# A nanobody against a helical surface of a sigma factor

A lone tyrosine stands among the aliphatic and charged side chains of a helical surface on the target, a Sigma-70 family RNA polymerase sigma factor from Bacillota. The sequence used may represent just one domain of the protein. The binder is a nanobody (VHH).

Target sequence: MTAKDYLNRPFILNNKINDKLIKLECYKELSTSVSSPSFEEKFSGTRNLEPPFVRYLGKISDLEEEIKADYEQLEDMKKEIDAEIDKLEDPYEQLILRYRYLMFMPMNQIATKVHYTLRWTQRIHNRAIENFERVHPSSP

Starting nanobody: EVQLVESGGGVVQPGGSLRLSCVASRIDFSNNAMAWYRQTPGNQRDWLATIFNLGITIYADSVKGRFTVSRDNAKNTVYLQMNSLRPEDTALYYCRDMQYFYWGQGTLVTVSS

In silico complex, binder last:
């Protein structure tokens, strides 16, 4: 695993969480739409407990547990990576890696935060990756 | 740096209701998930609920149906509406930013007769 692959793990997991959140929203919508809530609410005001709602209830519950577990993993992953970033000697390299890989900040926004040009910030970032690989080499 | 300030704690009778607030500053609040936790003496902080940037919510089984988390992005505020409170809900309640994982200082809720 390259240094960049290792550092990108929180972003990849964050994207999976977002995909699951979109899926969760879809299941919640389907559980109400398939039950035709407009007709039933007009007639009696009873809750819509149709079989389609029951079909999605287990899927919703399972997905909620997955998202919770993924978020705990994300926190642990960020703490692990933060500790490895601390081993770099250069404070600017540390700061840029934290902004990029722990805060998911785009490089142009990082450049503004550190008061450098985009090009200079990208140069420090590339150096930070090289130094990270030397301090924390992948398995031979 | 992220700052989180909880408020709205107090003393309430069993079966009562209470609404907690957490104001966040110096984060992109509308794009961050926010969570509520609570802590009793001698124990670790327990997760209660998370609200995601688009308003999707998830809850711990212990509070499902009694607690509701909501957010007001215009005010950088997350809320915890607590209903049907029980003595075992007595705890220090914390909000947490789920991007940088900072904690607030907490607000005390006491449920006693």
């Amino acid at each position: 695993m390259t240094a960049k692959d290792y550092l990108n793990r929180p972003f990849i997991l964050n994207n999976k969480i977002n995909d699951k959140l979109i899926k969760l929203e879809c299941y919640k919508e389907l559980s109400t739409s398939v039950s035709s809530p407009s007709f039933e609410e007009k007639f009696s005001g009873t809750r819509n407990l149709e079989p389609p709602f029951v079909r999605y209830l287990g899927k919703i519950s399972d997905l909620e547990e997955e998202i919770k577990a993924d978020y705990e993993q994300l926190e642990d992953m960020k703490k692990e990576i933060d500790a490895e970033i601390d081993k770099l000697e250069d404070p600017y390299e540390q700061l840029i890696l934290r902004y990029r890989y722990l805060m998911f900040m785009p490089m142009n926004q990082i450049a503004t935060k550190v008061h450098y040009t985009l090009r200079w910030t990208q140069r420090i970032h590339n150096r930070a990756i090289e130094n990270f690989e030397r301090v924390h080499p992948s398995s031979p | 740096e992220v700052q989180l300030v909880e408020s709205g704690g107090g003393v309430v009778q069993p079966g009562g209701s209470l609404r907690l607030s957490c104001v966040a500053s110096r984060i992109d609040f509308s794009n961050n998930a926010m969570a509520w936790y609570r802590q009793t003496p001698g124990n670790q902080r327990d997760w209660l609920a998370t609200i995601f940037n688009l308003g999707i919510t998830i809850y711990a089984d212990s509070v499902k149906g009694r607690f509701t988390v909501s957010r007001d992005n215009a005010k950088n505020t997350v809320y915890l509406q607590m209903n049907s409170l029980r003595p075992e809900d007595t705890a220090l309640y914390y909000c947490r930013d789920m991007q940088y994982f900072y904690w607030g200082q907490g607000t005390l809720v006491t449920v006693s007769s």

Residues are numbered sequentially along each chain, not by an antibody convention. All structures and binding effects here are computed predictions, not experimental observations.

At the start, the tyrosine, target Y71, is flanked by binder F52 from CDR2 and by M98 and F101 from CDR3. CDR2 also covers target L21, L24, E25, E64 and I67, while CDR3 reaches E75, K78 and M103. Each candidate is compared with the current lead, the best design up to that point.

## 1. R96D

Replacing binder R96 in CDR3 with aspartate gives a predicted loss. The arginine forms a salt bridge with target E75, although it also lies near the positive K79. The candidate has no reliably modelled pose, but putting an acid opposite E75 probably turns attraction into repulsion.

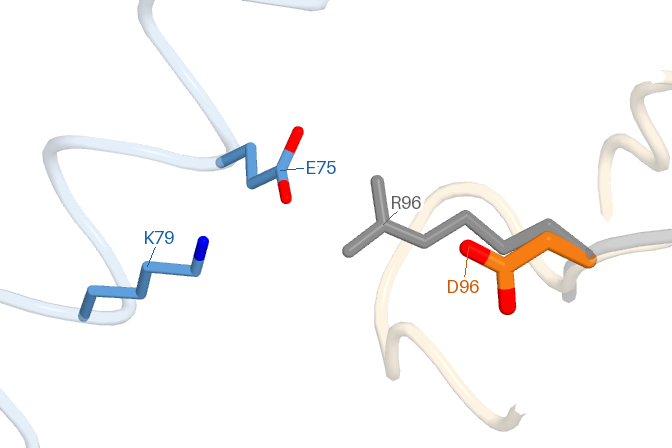
R96D overlaid on the earlier pose, with the old side chain in gray, the new one in orange and target E75 and K79 in blue. In every panel, a dashed line is a polar contact in that particular model; only those that persist from model to model count as bonds in the text.

## 2. Y100A

The CDR3 replacement Y100A makes a poorer predicted binder. The tyrosine rests against target M103, and with alanine the nanobody's placement becomes uncertain. A methyl group is probably too short to cover the methionine.

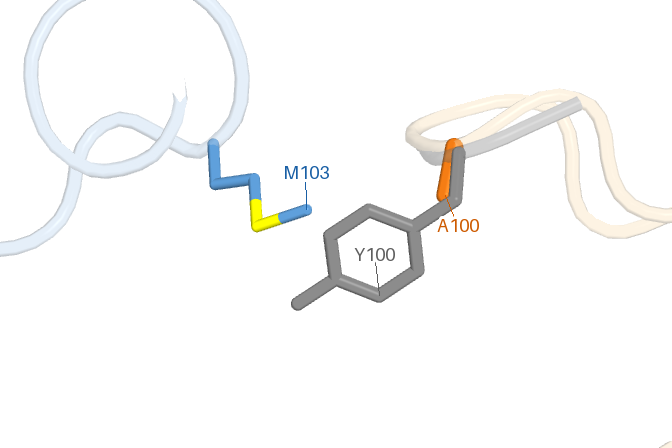
Y100A superimposed on the earlier pose, beside target M103.

## 3. Y100L

Leucine at the same position, Y100L, brings a predicted gain and becomes the current lead. It lies against target M103 just as tyrosine does, so the contacts alone do not explain the difference. Leucine may supply the nonpolar bulk that alanine lacks while fitting the methionine better than a flat ring.

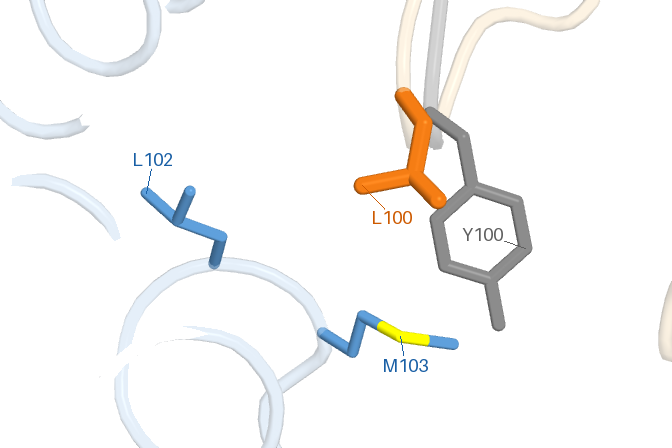
Y100L with target L102 and M103.

## 4. F101N

A large predicted loss follows from F101N in CDR3. In the current lead, the phenylalanine lies against target E75 and K78, whose side chains offer hydrocarbon surface beneath their charged tips. The small, polar asparagine is presumably a poor cover for that surface, and no dependable pose emerges.

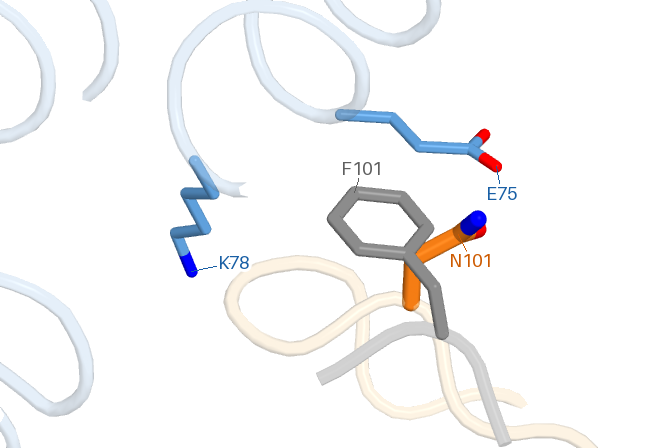
F101N with target E75 and K78.

## 5. M98L

With M98L in CDR3, the candidate is a much poorer predicted binder. The methionine touches target Y71, whereas the leucine variant cannot be placed with confidence. Both side chains are hydrophobic, which suggests that shape matters: an unbranched, flexible chain may settle against the ring where a branched one cannot.

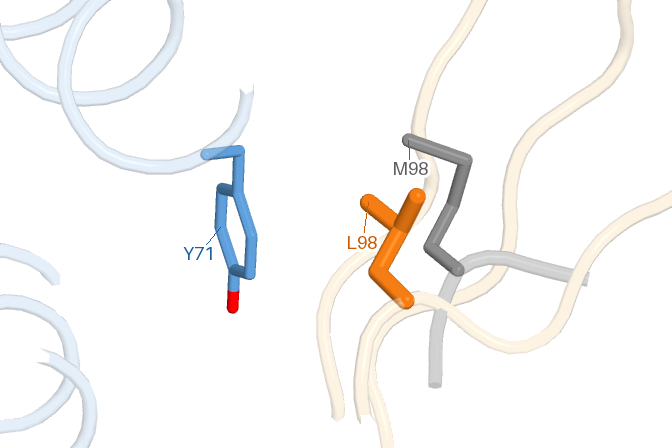
M98L beside target Y71.

## 6. F52Q

The CDR2 replacement F52Q leaves predicted binding about level, and the current lead keeps F52. Phenylalanine contacts target L21, I67 and Y71, while glutamine retains only L21. Elsewhere, binder T50 now meets target Y71, binder I58 meets I67, and binder F101 meets L74. These additions may offset the missing ring.

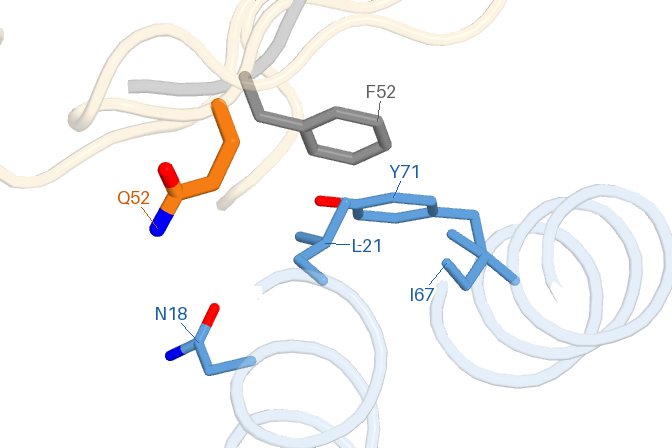
F52Q among target N18, L21, I67 and Y71.

## 7. L54R

L54R, also in CDR2, yields a better predicted binder and is carried forward with Y100L. The leucine has no consistent partner on the target, whereas arginine forms a salt bridge with target E25. Its length and positive charge appear to bring an idle position into the interface.

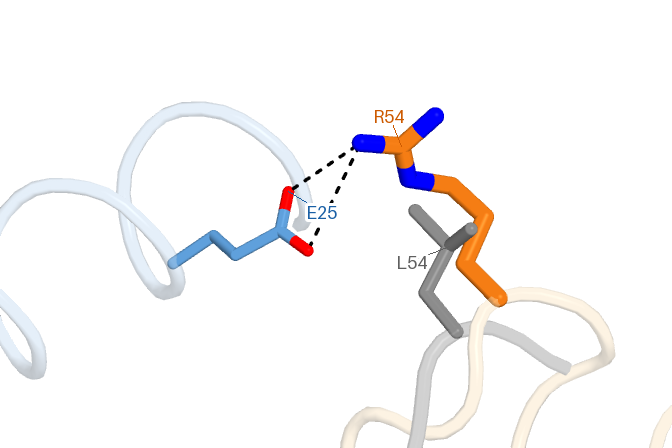
L54R beside target E25.

## 8. I58R

Arginine in place of binder I58 in CDR2 produces a large predicted loss. The isoleucine sits against target E64 and K68. Arginine instead pairs with target E25, and the nanobody adopts a different pose. That glutamate already partners binder R54 in the current lead, and the new salt bridge apparently cannot make up for the original packing.

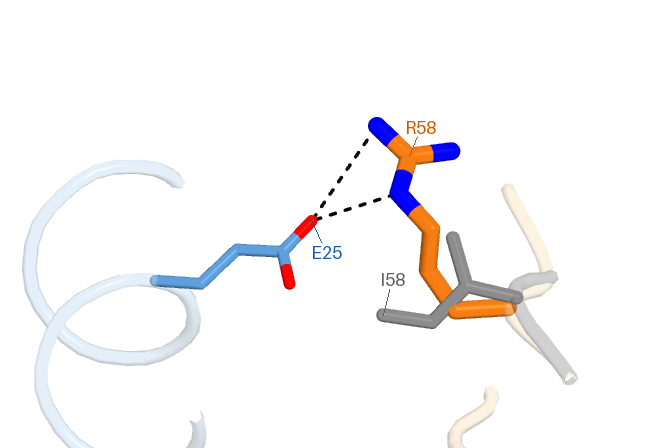
I58R and target E25, with the earlier binder overlaid on the new pose.

## 9. F101M

The candidate carrying F101M is a far poorer predicted binder. In the current lead, the binder's ring spans target Y71, E75 and K78, but with methionine the complex has no trustworthy arrangement. Hydrophobic character alone seems insufficient here, perhaps because a flexible chain lacks the ring's broad, rigid face.

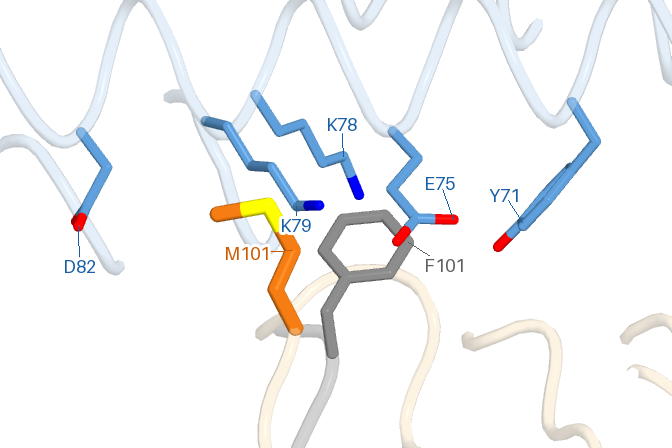
F101M with target Y71, E75, K78, K79 and D82.

## 10. M98N

Exchanging binder M98 for asparagine causes a large predicted loss. In the current lead, M98 lies against target Y71 and makes a backbone hydrogen bond with it. Asparagine only grazes Y71 and K78, and the nanobody shifts.

Binder framework residues Y37 and R45 gain hydrogen bonds to target E75 and K79, respectively. Meanwhile, binder T57 loses its backbone hydrogen bond to target K28, and target E64 loses both its packing with binder I58 and its salt bridge with binder K64. Together with M98L, this suggests that methionine's fit against the tyrosine helps position the whole interface.

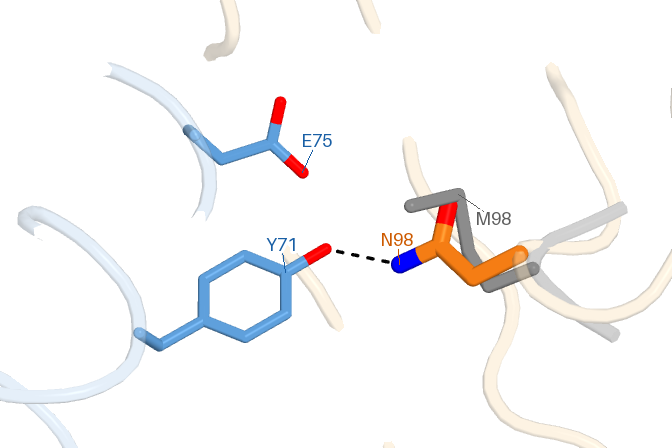
M98N near target Y71 and E75, with the earlier binder overlaid on the new pose.

## 11. F101Y

F101Y adds a hydroxyl to the binder's ring, and the predicted loss is large. Phenylalanine contacts target Y71, E75 and K78, while the tyrosine variant has no well-defined pose. The hydroxyl may lack room, or it may be buried without a hydrogen-bond partner.

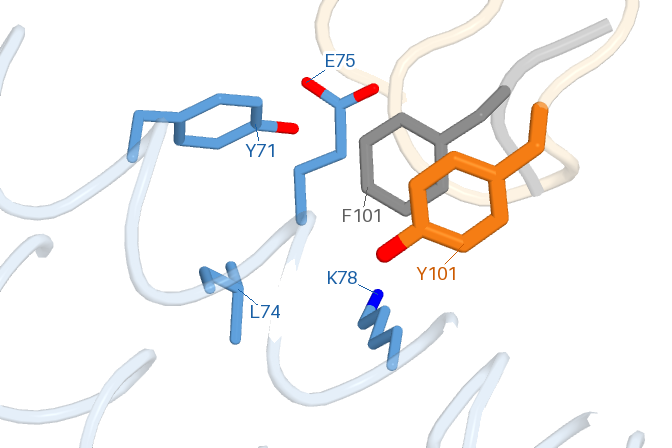
F101Y superimposed on the earlier pose, with target Y71, L74, E75 and K78.

## 12. F101P

Proline at this position, F101P, makes a much poorer predicted binder. It removes the aromatic surface facing target Y71, E75 and K78, and it may also distort CDR3 by constraining the backbone. The modelled complex is too uncertain to separate these effects.

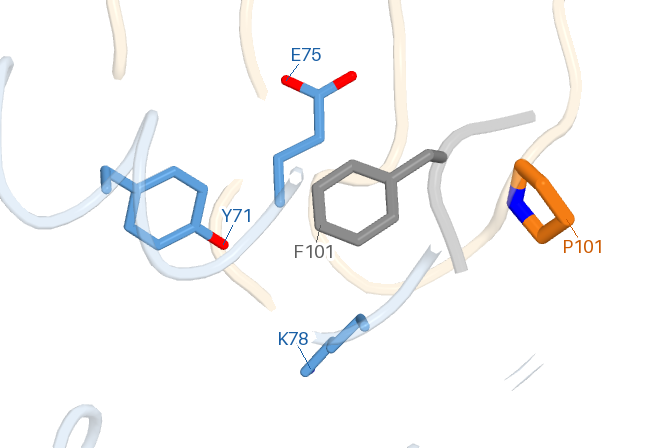
F101P overlaid on the earlier pose, with target Y71, E75 and K78.

## 13. F101T

For F101T, the result is a large predicted loss. Threonine is short, polar and branched close to the backbone, so it probably cannot stretch across target Y71, E75 and K78 as phenylalanine does. No convincing binding geometry is found.

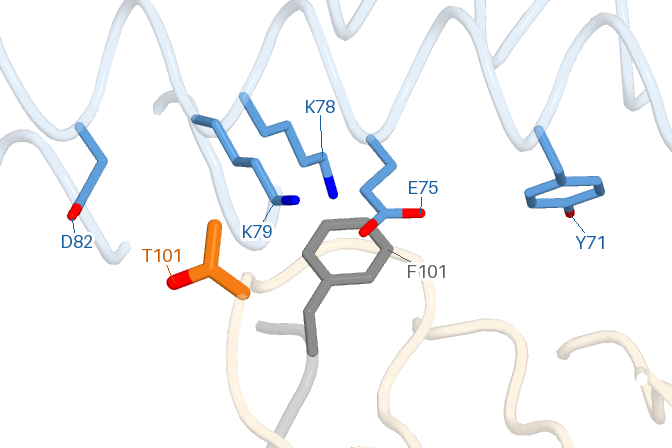
F101T with target Y71, E75, K78, K79 and D82.

## 14. Q99D

The CDR3 replacement Q99D leaves a far poorer predicted binder. Glutamine makes a backbone hydrogen bond with target K78, hydrogen-bonds to the backbone of target M103 and rests against that residue. Aspartate is shorter and its side chain cannot donate a hydrogen bond, which may explain why the candidate finds no secure placement despite the nearby lysine.

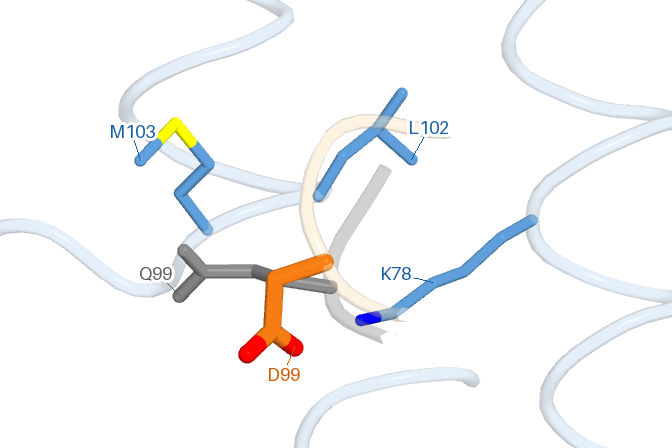
Q99D with target K78, L102 and M103.

## 15. I58M

A large predicted gain comes with I58M in CDR2, which joins L54R and Y100L in the current lead. Methionine keeps the isoleucine's contacts with target E64 and K68 and extends to L24 and I67. Its longer, unbranched chain seems to reach a hydrophobic patch between helices. Arginine is also long, but its charge presumably suits that patch badly.

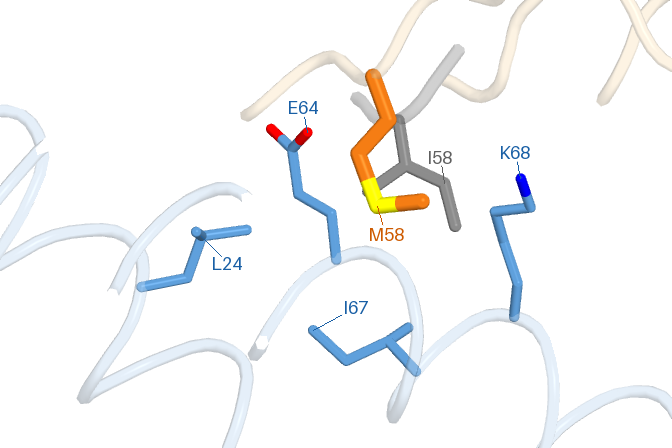
I58M among target L24, E64, I67 and K68.

## 16. R96K

With R96K, predicted binding is essentially unchanged, so the current lead retains arginine. Lysine preserves the salt bridge to target E75 and avoids the close approach to K79, with no evident benefit. Set beside R96D, this suggests that positive charge matters more than which side chain carries it.

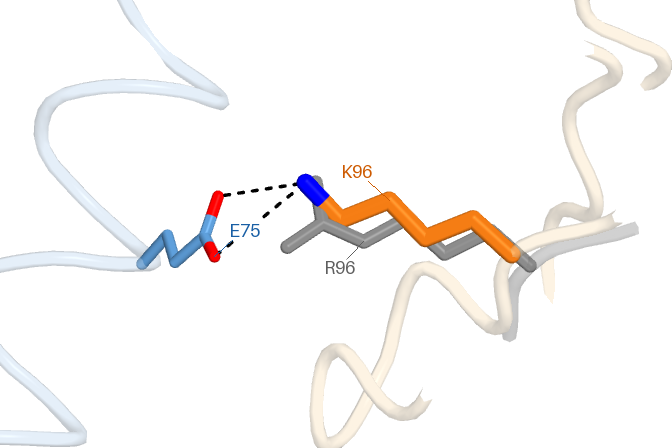
R96K beside target E75.

## 17. F101S

Serine in place of binder F101 gives a large predicted loss. The ring in the current lead contacts target Y71, L74 and E75, and the serine variant cannot be positioned reliably. A small polar group probably leaves that surface uncovered, in keeping with a close fit to phenylalanine.

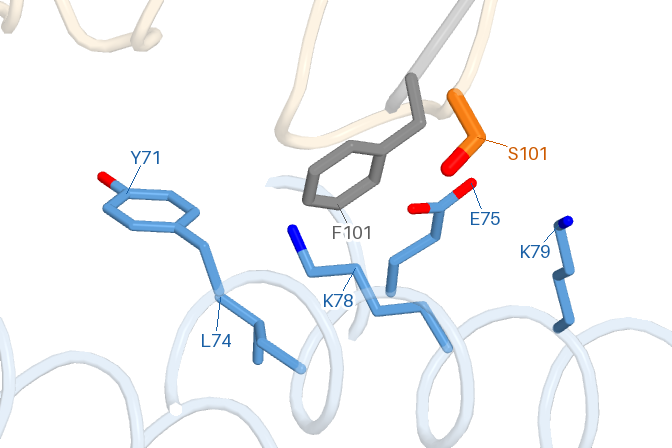
F101S with target Y71, L74, E75, K78 and K79.

## The resulting design

The best design overall is L54R/I58M/Y100L, a far better predicted binder than the starting nanobody, with a confidently modelled interface.

Final sequence: EVQLVESGGGVVQPGGSLRLSCVASRIDFSNNAMAWYRQTPGNQRDWLATIFNRGITMYADSVKGRFTVSRDNAKNTVYLQMNSLRPEDTALYYCRDMQLFYWGQGTLVTVSS

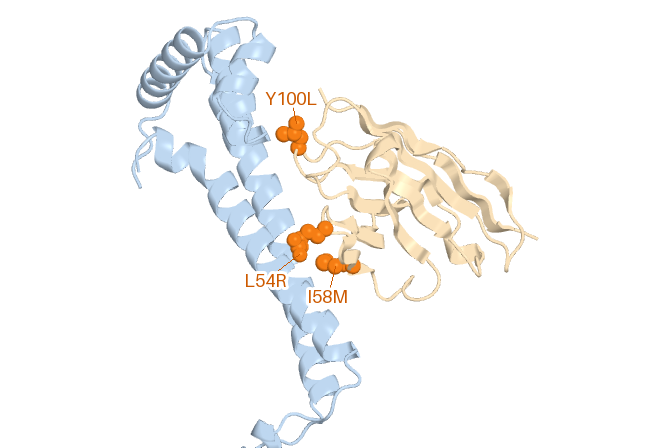
The whole final complex, with the target in pale blue, the binder in pale orange and the side chains of L54R/I58M/Y100L as orange spheres.

## What this target wants from a binder

The predictions favor closely fitted nonpolar side chains around target Y71, namely methionine at binder position 98 and phenylalanine at 101. Binder position 52 is more forgiving, at least toward glutamine. On either side, they favor methionine at 58, reaching target L24 and I67, and leucine at 100, which meets target L102 and M103 in the final design.

Among the polar positions, they favor arginine at binder 54 for target E25, arginine or lysine at 96 for target E75, and glutamine at 99 for the backbone of target M103.

The predictions argue against aspartate at binder 96 or 99, arginine at 58 and alanine at 100. They also disfavor every replacement tried at 98 and 101, where even the conservative M98L and F101Y bring large predicted losses.